# Side-chain swaps in a minibinder against a fish hemoglobin

An arginine stood out at one end of this site, a long, charged side chain beside a run of valines on a mostly helical surface. It belonged to the target, hemoglobin subunit alpha 1 from Eleginops maclovinus.

Target sequence: SLSDKDKAAVKLLWSKISKSSDAIGNDALSRMIVVYPQTKTYFAHWPDLSPGSPHVKAHGKTVMGGIALAVSKIDDLRAGLLDLSEQHAYKLRVDPANFKILSHCILVVISMMFPKEFTPEAHVSLDKFLSGVSLALSERYR

Starting minibinder, 83 residues: MFSEEELKENRRIARASMRFIVELFEKTLIYYGSIEAAEGIAKPYIKNLREFAKEHGVTEEYKKLLKWFKKQAKKIIKEWRKR

Structure prediction before any mutation:
């Protein structure tokens, strides 16, 4: 589970990246589609999967918005995971396996866009946090 | 100066970081299709991990992890070339 140090690291990192949230989501989803081509089947109904296309931008924004909500509940993680589940994880309405893959791509994009801020410690804390969010989504999908 | 518990945690962080750097190398190689690009992207994170290791008393762990990274990078390049 997340220590107080982990929570502080996640909140600090998020405060520095949050204004770039839309760009991060768009880039991460675009990378996922190229690097993990098996994920394309979940987006087969979209007319355009290219970077910056309307559906890619919208979905990236939705995922990042859901993660931002989870960050806002990080101080009450146990209650926040329950609350996120009860709210149906509305902004994180993605298959848990795909969320794990997308979370990894989000970490890659953050590392590249914010290299000074993405220290080994910040990485470990953010990865622990995203794993917790993934678990909450798994409970929703059962 | 670090306690045994702090050193254990610092080694755990270093290992997780190098695993991420291997994955960063692999995914950027696939995404950009360029060994030079993937190496350039990974290089500053390897440098950052080296500095973390010096500051946190785990330089020997870093040396082992760097050898492992080099082995993984060779395997990743070999497999990528087969595609």
């Amino acid at each position: 589970s997340l220590s107080d140090k982990d929570k502080a690291a996640v909140k600090l990192l998020w405060s520095k990246i949050s204004k770039s949230s839309d760009a991060i989501g768009n880039d991460a989803l675009s990378r996922m589609i190229v690097v993990y081509p098996q994920t394309k089947t979940y987006f087969a109904h979209w007319p355009d999967l290219s970077p910056g296309s309307p559906h890619v931008k919208a979905h990236g924004k939705t995922v990042m918005g859901g993660i931002a909500l989870a960050v806002s509940k990080i101080d009450d993680l146990r209650a926040g995971l329950l609350d996120l589940s009860e709210q149906h994880a509305y902004k994180l309405r993605v298959d848990p396996a795909n969320f794990k893959i997308l979370s990894h791509c989000i970490l890659v994009v953050i590392s590249m866009m914010f290299p000074k801020e993405f220290t080994p410690e910040a990485h470990v804390s953010l990865d622990k946090f995203l794993s917790g969010v993934s678990l909450a989504l798994s409970e929703r999908y059962r | 100066m670090f306690s045994e518990e702090e050193l254990k945690e610092n080694r755990r962080i270093a290992r997780a970081s190098m695993r991420f750097i291997v994955e960063l190398f692999e995914k950027t190689l696939i995404y950009y299709g360029s060994i030079e690009a993937a190496e350039g992207i990974a290089k500053p994170y390897i440098k950052n991990l080296r500095e973390f290791a010096k500051e946190h008393g785990v330089t020997e762990e870093y040396k082992k992890l760097l050898k492992w990274f080099k082995k993984q990078a060779k395997k990743i390049i070999k497999e990528w070339r087969k595609r």

Every structure and binding outcome here was predicted by computer rather than measured. Each design was made from the best one so far, the incumbent, and compared with it. Target residues are always labelled as such, and all others are the binder's.

## 1. S17I

S17, on helix 1, rested against target P120. Against the incumbent, the S17I variant lost heavily on predicted affinity. No reliable binding pose emerged, so there were no new contacts to interpret. A branched isoleucine may have needed more room than this spot offered.

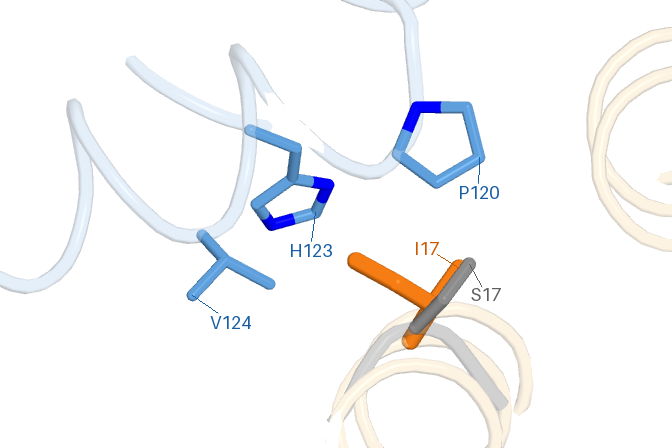
S17I near target P120, H123 and V124, with the old side chain gray, the new one orange and target residues blue. In every panel, a dashed line is a polar contact in that particular model; only those that persist from model to model count as bonds in the text.

## 2. F52W

F52, on helix 2, lay against target P120 and E121. F52W made the modelled interaction neither stronger nor weaker, and the incumbent stayed. Tryptophan kept both contacts and hydrogen-bonded to target E121, as did H56, while E23 lost touch with target H104. Phenylalanine apparently already supplied the packing that mattered here.

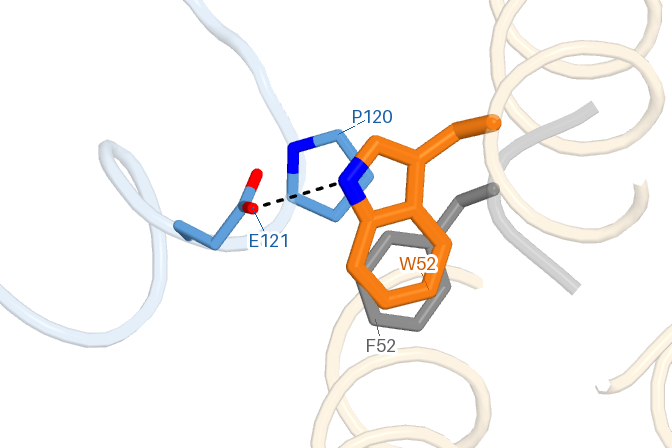
F52W beside target P120 and E121.

## 3. L49M

L49, on helix 2, only grazed target P120. L49M was predicted to be neutral for binding and was not kept. Methionine settled against that proline and N48 bonded to the backbone of target P115, but L24 left target M112 and E23 lost its hydrogen bond to target H104. The gains and losses may have cancelled.

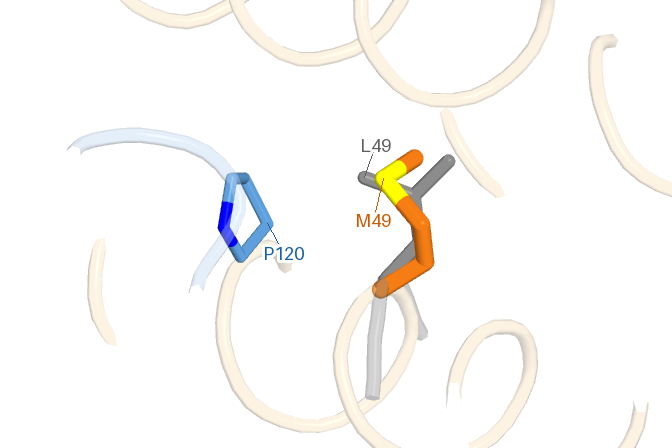
L49M beside target P120.

## 4. I30V

I30, on helix 1, touched target V35. Computed binding after I30V was weaker. Valine still reached the same partner, though I13 lost target E121 and E23 lost target H104. With one carbon fewer, valine probably covered its hydrophobic neighbour less fully.

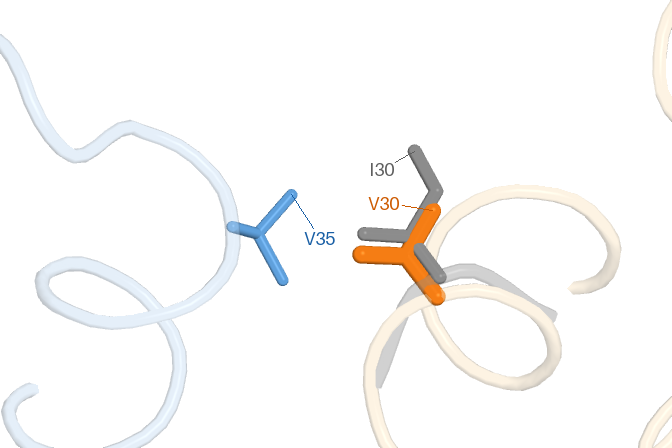
I30V beside target V35.

## 5. L24F

L24, on helix 1, sat against target V108 and M112. L24F was expected to render the binder less potent. The ring kept both partners, but I13 slipped off target V124, F20 left target S111, and E23 lost its bond to target H104. The bulkier, stiffer side chain may have disturbed how the rest of the helix sat.

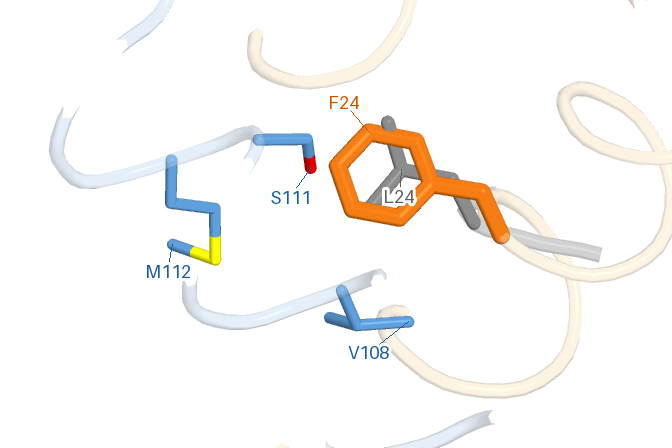
L24F with target V108, S111 and M112.

## 6. F52T

This swap put a small polar residue in place of the ring covering target P120 and E121. The F52T variant lost to the incumbent by a wide margin on predicted affinity. The binder could not be placed with confidence. Given the tryptophan result, this end of the interface seemed to need a broad packing surface.

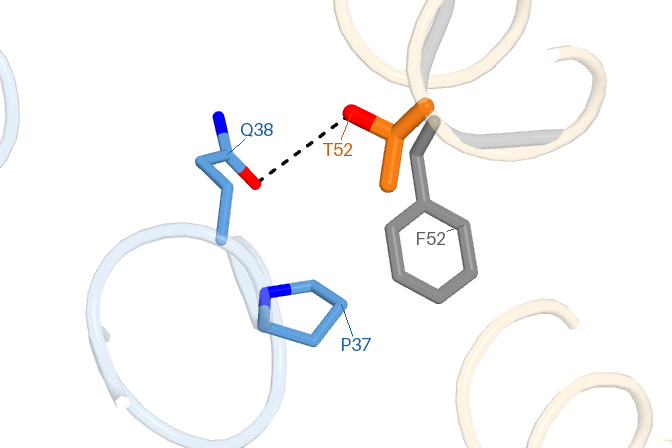
F52T with target P37 and Q38, the old binder laid onto the new pose.

## 7. Y31R+H56K

Y31, on helix 1, lay across target R31, V34 and V35, while H56, on helix 2, just brushed target E121. Y31R+H56K made the modelled interaction far weaker.

K56 formed a salt bridge with target E121, but the pose shifted. The binder's new arginine met target Y36 and Q38, and F20 lost target V108, S111 and F118. Repulsion between the two arginines was one plausible cause, though neither swap was tested alone.

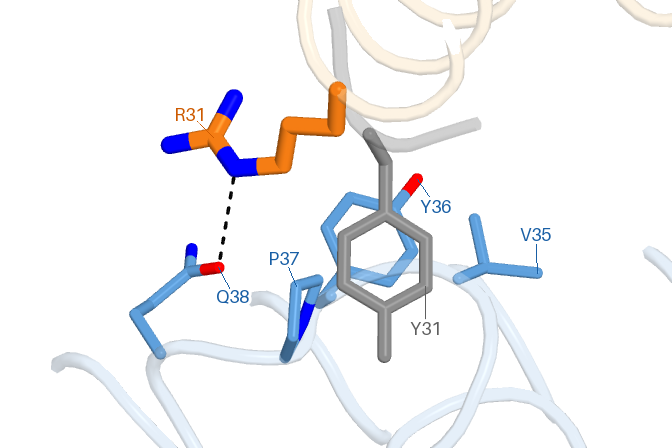
Y31R with target V35, Y36, P37 and Q38, the old binder laid onto the new pose.

## 8. Y31E+Y32E

Two helix 1 tyrosines became glutamates. Y31 had covered target R31, V34 and V35, and Y32 had hydrogen-bonded to target R31 and touched target M112. The pair was predicted to be highly detrimental to binding.

E31 made a salt bridge with target R31 and still touched both valines, but E32 found no stable partner, and F20 lost target S111 and F118. Pairing charges apparently could not make up for removing both rings.

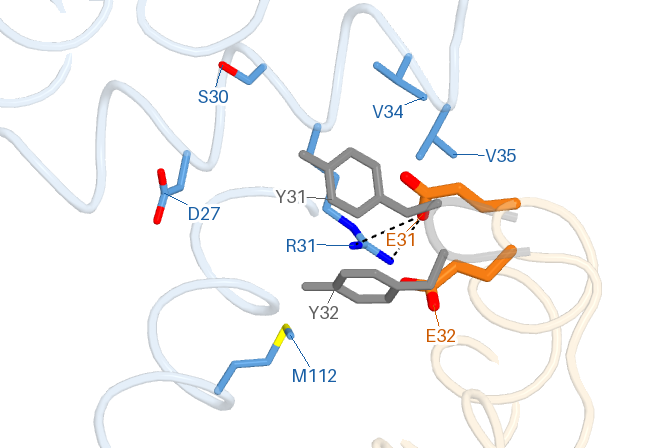
Y31E+Y32E with target D27, S30, R31, V34, V35 and M112.

## 9. F52Y

This swap added a hydroxyl to the ring lying on target P120 and E121. Predicted binding after F52Y was about the same, so phenylalanine stayed. Tyrosine held both contacts. All three aromatics behaved alike here, suggesting that having a ring mattered more than which ring it was.

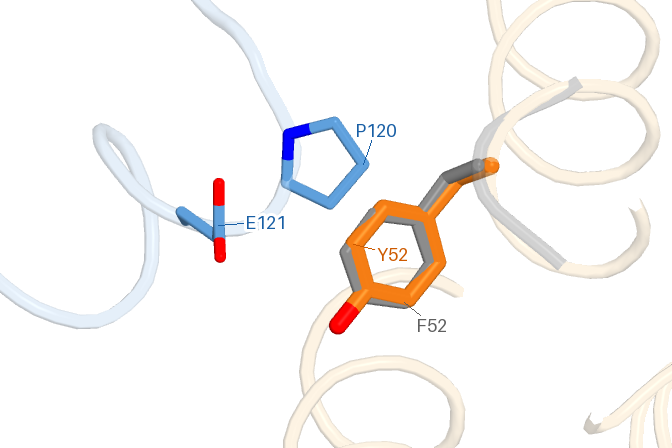
F52Y beside target P120 and E121.

## 10. K27S

K27, on helix 1, leaned on target V35 and Y36. K27S was expected to render the binder more potent, and this design became the incumbent.

Serine hydrogen-bonded to target R31 through both its side chain and its backbone, while Y32 gave up its own bond to that residue. A short, neutral side chain probably let the arginine approach the helix without meeting another positive charge.

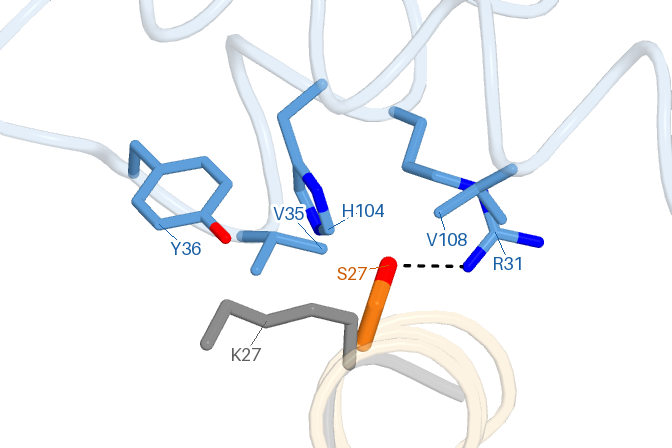
K27S with target R31, V35, Y36, H104 and V108.

## 11. Y31Q

With S27 in place, glutamine replaced the tyrosine that had spanned target R31, V34 and V35. Against the incumbent, the Y31Q variant lost badly on computed affinity. Q31 touched and hydrogen-bonded to target R31 but reached neither valine, and L24 lost target V108. This single swap pointed to the ring's hydrophobic coverage as the likely missing ingredient.

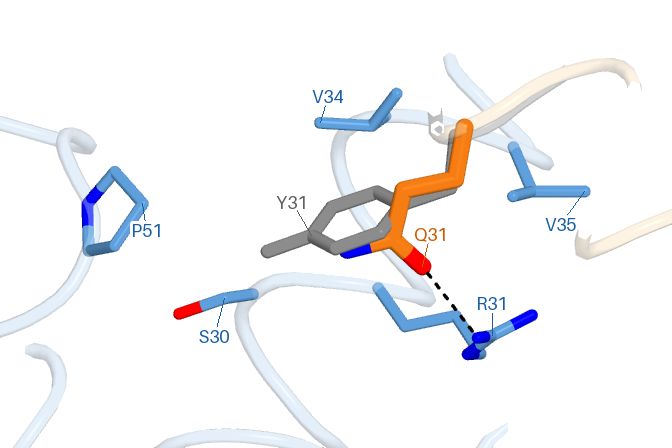
Y31Q with target S30, R31, V34, V35 and P51.

## 12. S17I

The serine against target P120 was again changed to isoleucine, now alongside S27. S17I made the predicted interaction much weaker. Isoleucine contacted target P120 and H123, but I13 lost that proline and Y31 lost target V35. This fitted the idea of a tight approach, where extra bulk displaced neighbouring contacts.

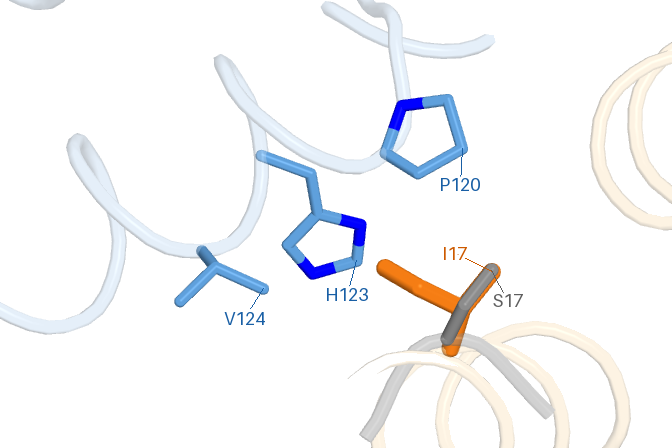
S17I with target P120, H123 and V124.

## 13. E23G+I41A

E23, on helix 1, touched and hydrogen-bonded to target H104, and I41, on helix 2, rested on target M112. E23G+I41A was predicted to be beneficial for binding, and both swaps were carried forward.

G23 and A41 hardly reached their old partners. L24 also lost target V108, and S27 lost its backbone bond to target R31, so the contacts did not explain the gain. Trimming may have eased crowding, but neither swap could be credited alone.

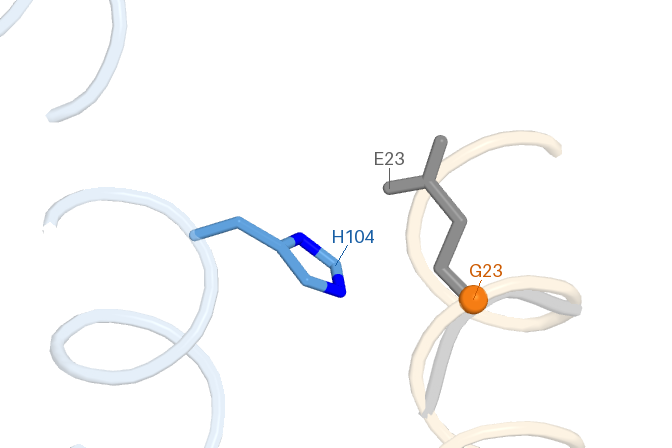
E23G beside target H104.

## 14. F20N

F20, on helix 1, nestled among target H104, L107, V108, S111, F118 and H123. Modelled binding after F20N was weaker. Asparagine retained only target H123, and Y45 lost its bond to the backbone of target S111. A small polar amide was probably a poor filler for this broad, largely hydrophobic patch.

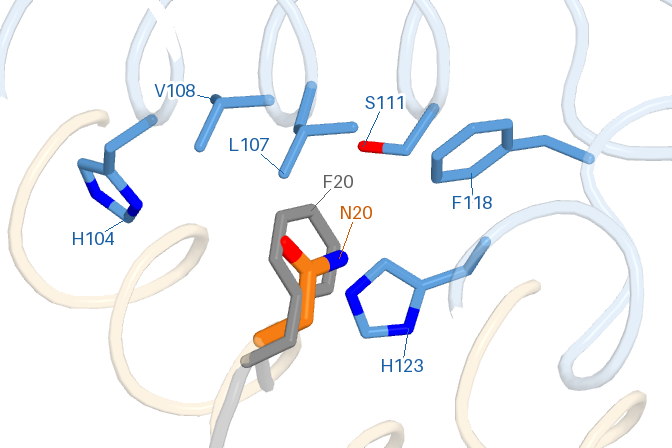
F20N with target H104, L107, V108, S111, F118 and H123.

## 15. S27K

S27, hydrogen-bonded to target R31, was changed back to lysine. S27K was expected to render the binder far less potent than the incumbent.

Lysine packed against target Y36 and H104 and bonded to both. Positions 27 and 28 each lost their bond to target R31, although Y32 regained one. As in design 10, engaging the arginine from this part of the helix seemed worth more than lysine's contacts.

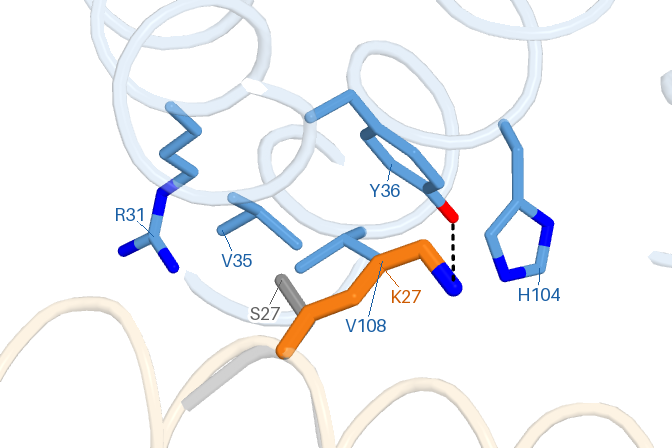
S27K with target R31, V35, Y36, H104 and V108.

## 16. Y31Q

Y31 still covered target R31, V34 and V35 when glutamine was tried alongside G23 and A41. The Y31Q variant lost heavily to the incumbent on predicted affinity. Q31 made only a hydrogen bond to target R31, and T28 lost its bond to that residue. In both backgrounds, a polar contact appeared to be no substitute for covering the valines.

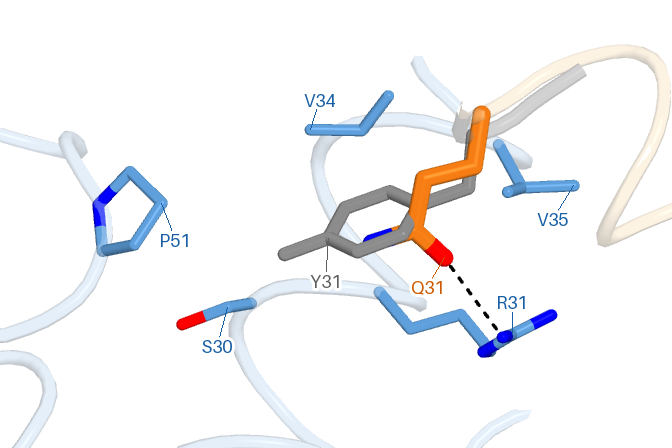
Y31Q with target S30, R31, V34, V35 and P51.

## 17. Y45Q

Y45, on helix 2, lay against target S111 and P115 and hydrogen-bonded to the backbone of that serine. Y45Q made the computed interaction stronger, and the swap joined the incumbent.

Glutamine stayed against target S111 and bonded to the backbone of target P115 instead. Elsewhere, L24 regained target V108, A41 met target M112, and S27 recovered its backbone bond to target R31. The slimmer, more flexible side chain may have let both helices settle closer.

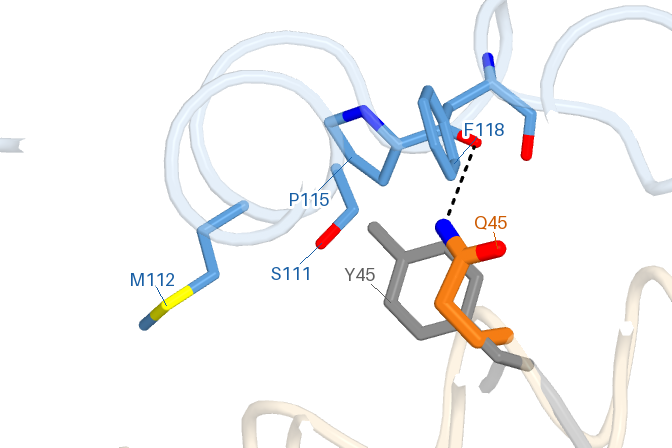
Y45Q with target S111, M112, P115 and F118.

## 18. S27W+T28I

S27 and T28, neighbours on helix 1, both hydrogen-bonded to target R31. S27W+T28I was predicted to be detrimental to binding.

Tryptophan spread over target R31, V35, Y36, C105 and V108. Isoleucine reached target M112, which L24 and A41 both lost. Y32 bonded to the arginine again, but neither new residue did. The added hydrophobic surface probably failed to repay those losses, though the two swaps could not be judged separately.

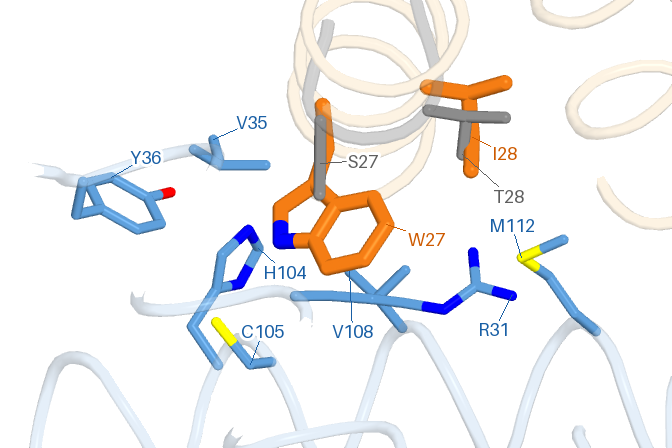
S27W+T28I with target R31, V35, Y36, H104, C105, V108 and M112.

## 19. L49A

In the incumbent, L49 on helix 2 rested against target P120. Predicted binding after L49A was about the same, and leucine stayed. Alanine only skimmed the proline, while P44 picked up target P115. Together with the methionine result, this suggested that position 49 contributed little.

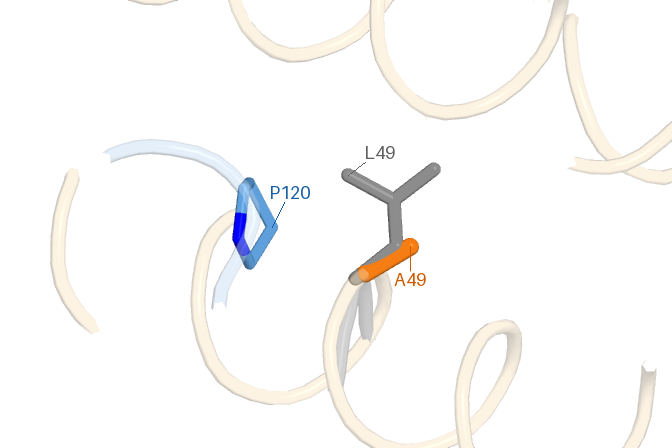
L49A beside target P120.

## The best design and what the predictions favored

The best design was number 17, carrying E23G+K27S+I41A+Y45Q. Its predicted binding was far stronger than that of the start, and its interface was modelled with confidence.

Final sequence: MFSEEELKENRRIARASMRFIVGLFESTLIYYGSIEAAEGAAKPQIKNLREFAKEHGVTEEYKKLLKWFKKQAKKIIKEWRKR

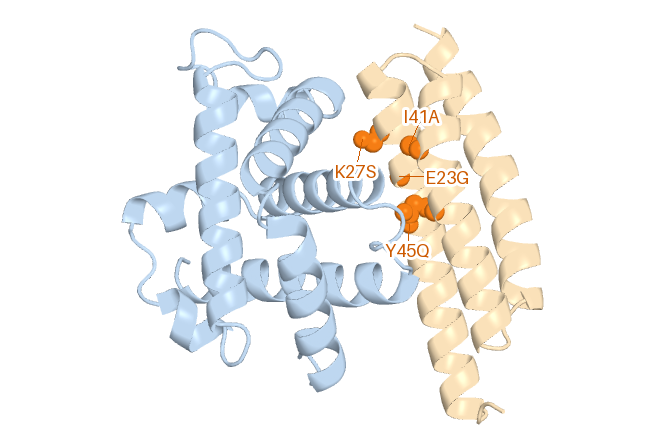
The whole final complex, with the target pale blue, the binder pale orange and side chains that differ from the start as orange spheres.

The predictions favored three aromatic anchors: F20 in the patch around target L107, V108 and F118, Y31 across target R31, V34 and V35, and phenylalanine, tyrosine or tryptophan at 52 over target P120 and E121. Among the supporting residues, leucine was preferred to phenylalanine at 24, and isoleucine to valine at 30.

For polar contacts, they favored neutral side chains, with S27 and T28 holding target R31, and Q45 bonding to the backbone of target P115 alongside N48. Serine suited the close approach of position 17 to target P120. Small residues at 23 and 41 were favored as a pair, while 49 tolerated leucine, methionine or alanine.

The predictions argued against replacing an aromatic anchor with a polar or charged residue, adding bulk at 17 or 24, and placing lysine at 27. At position 31 especially, a new hydrogen bond or salt bridge never made up for the lost ring in predicted binding.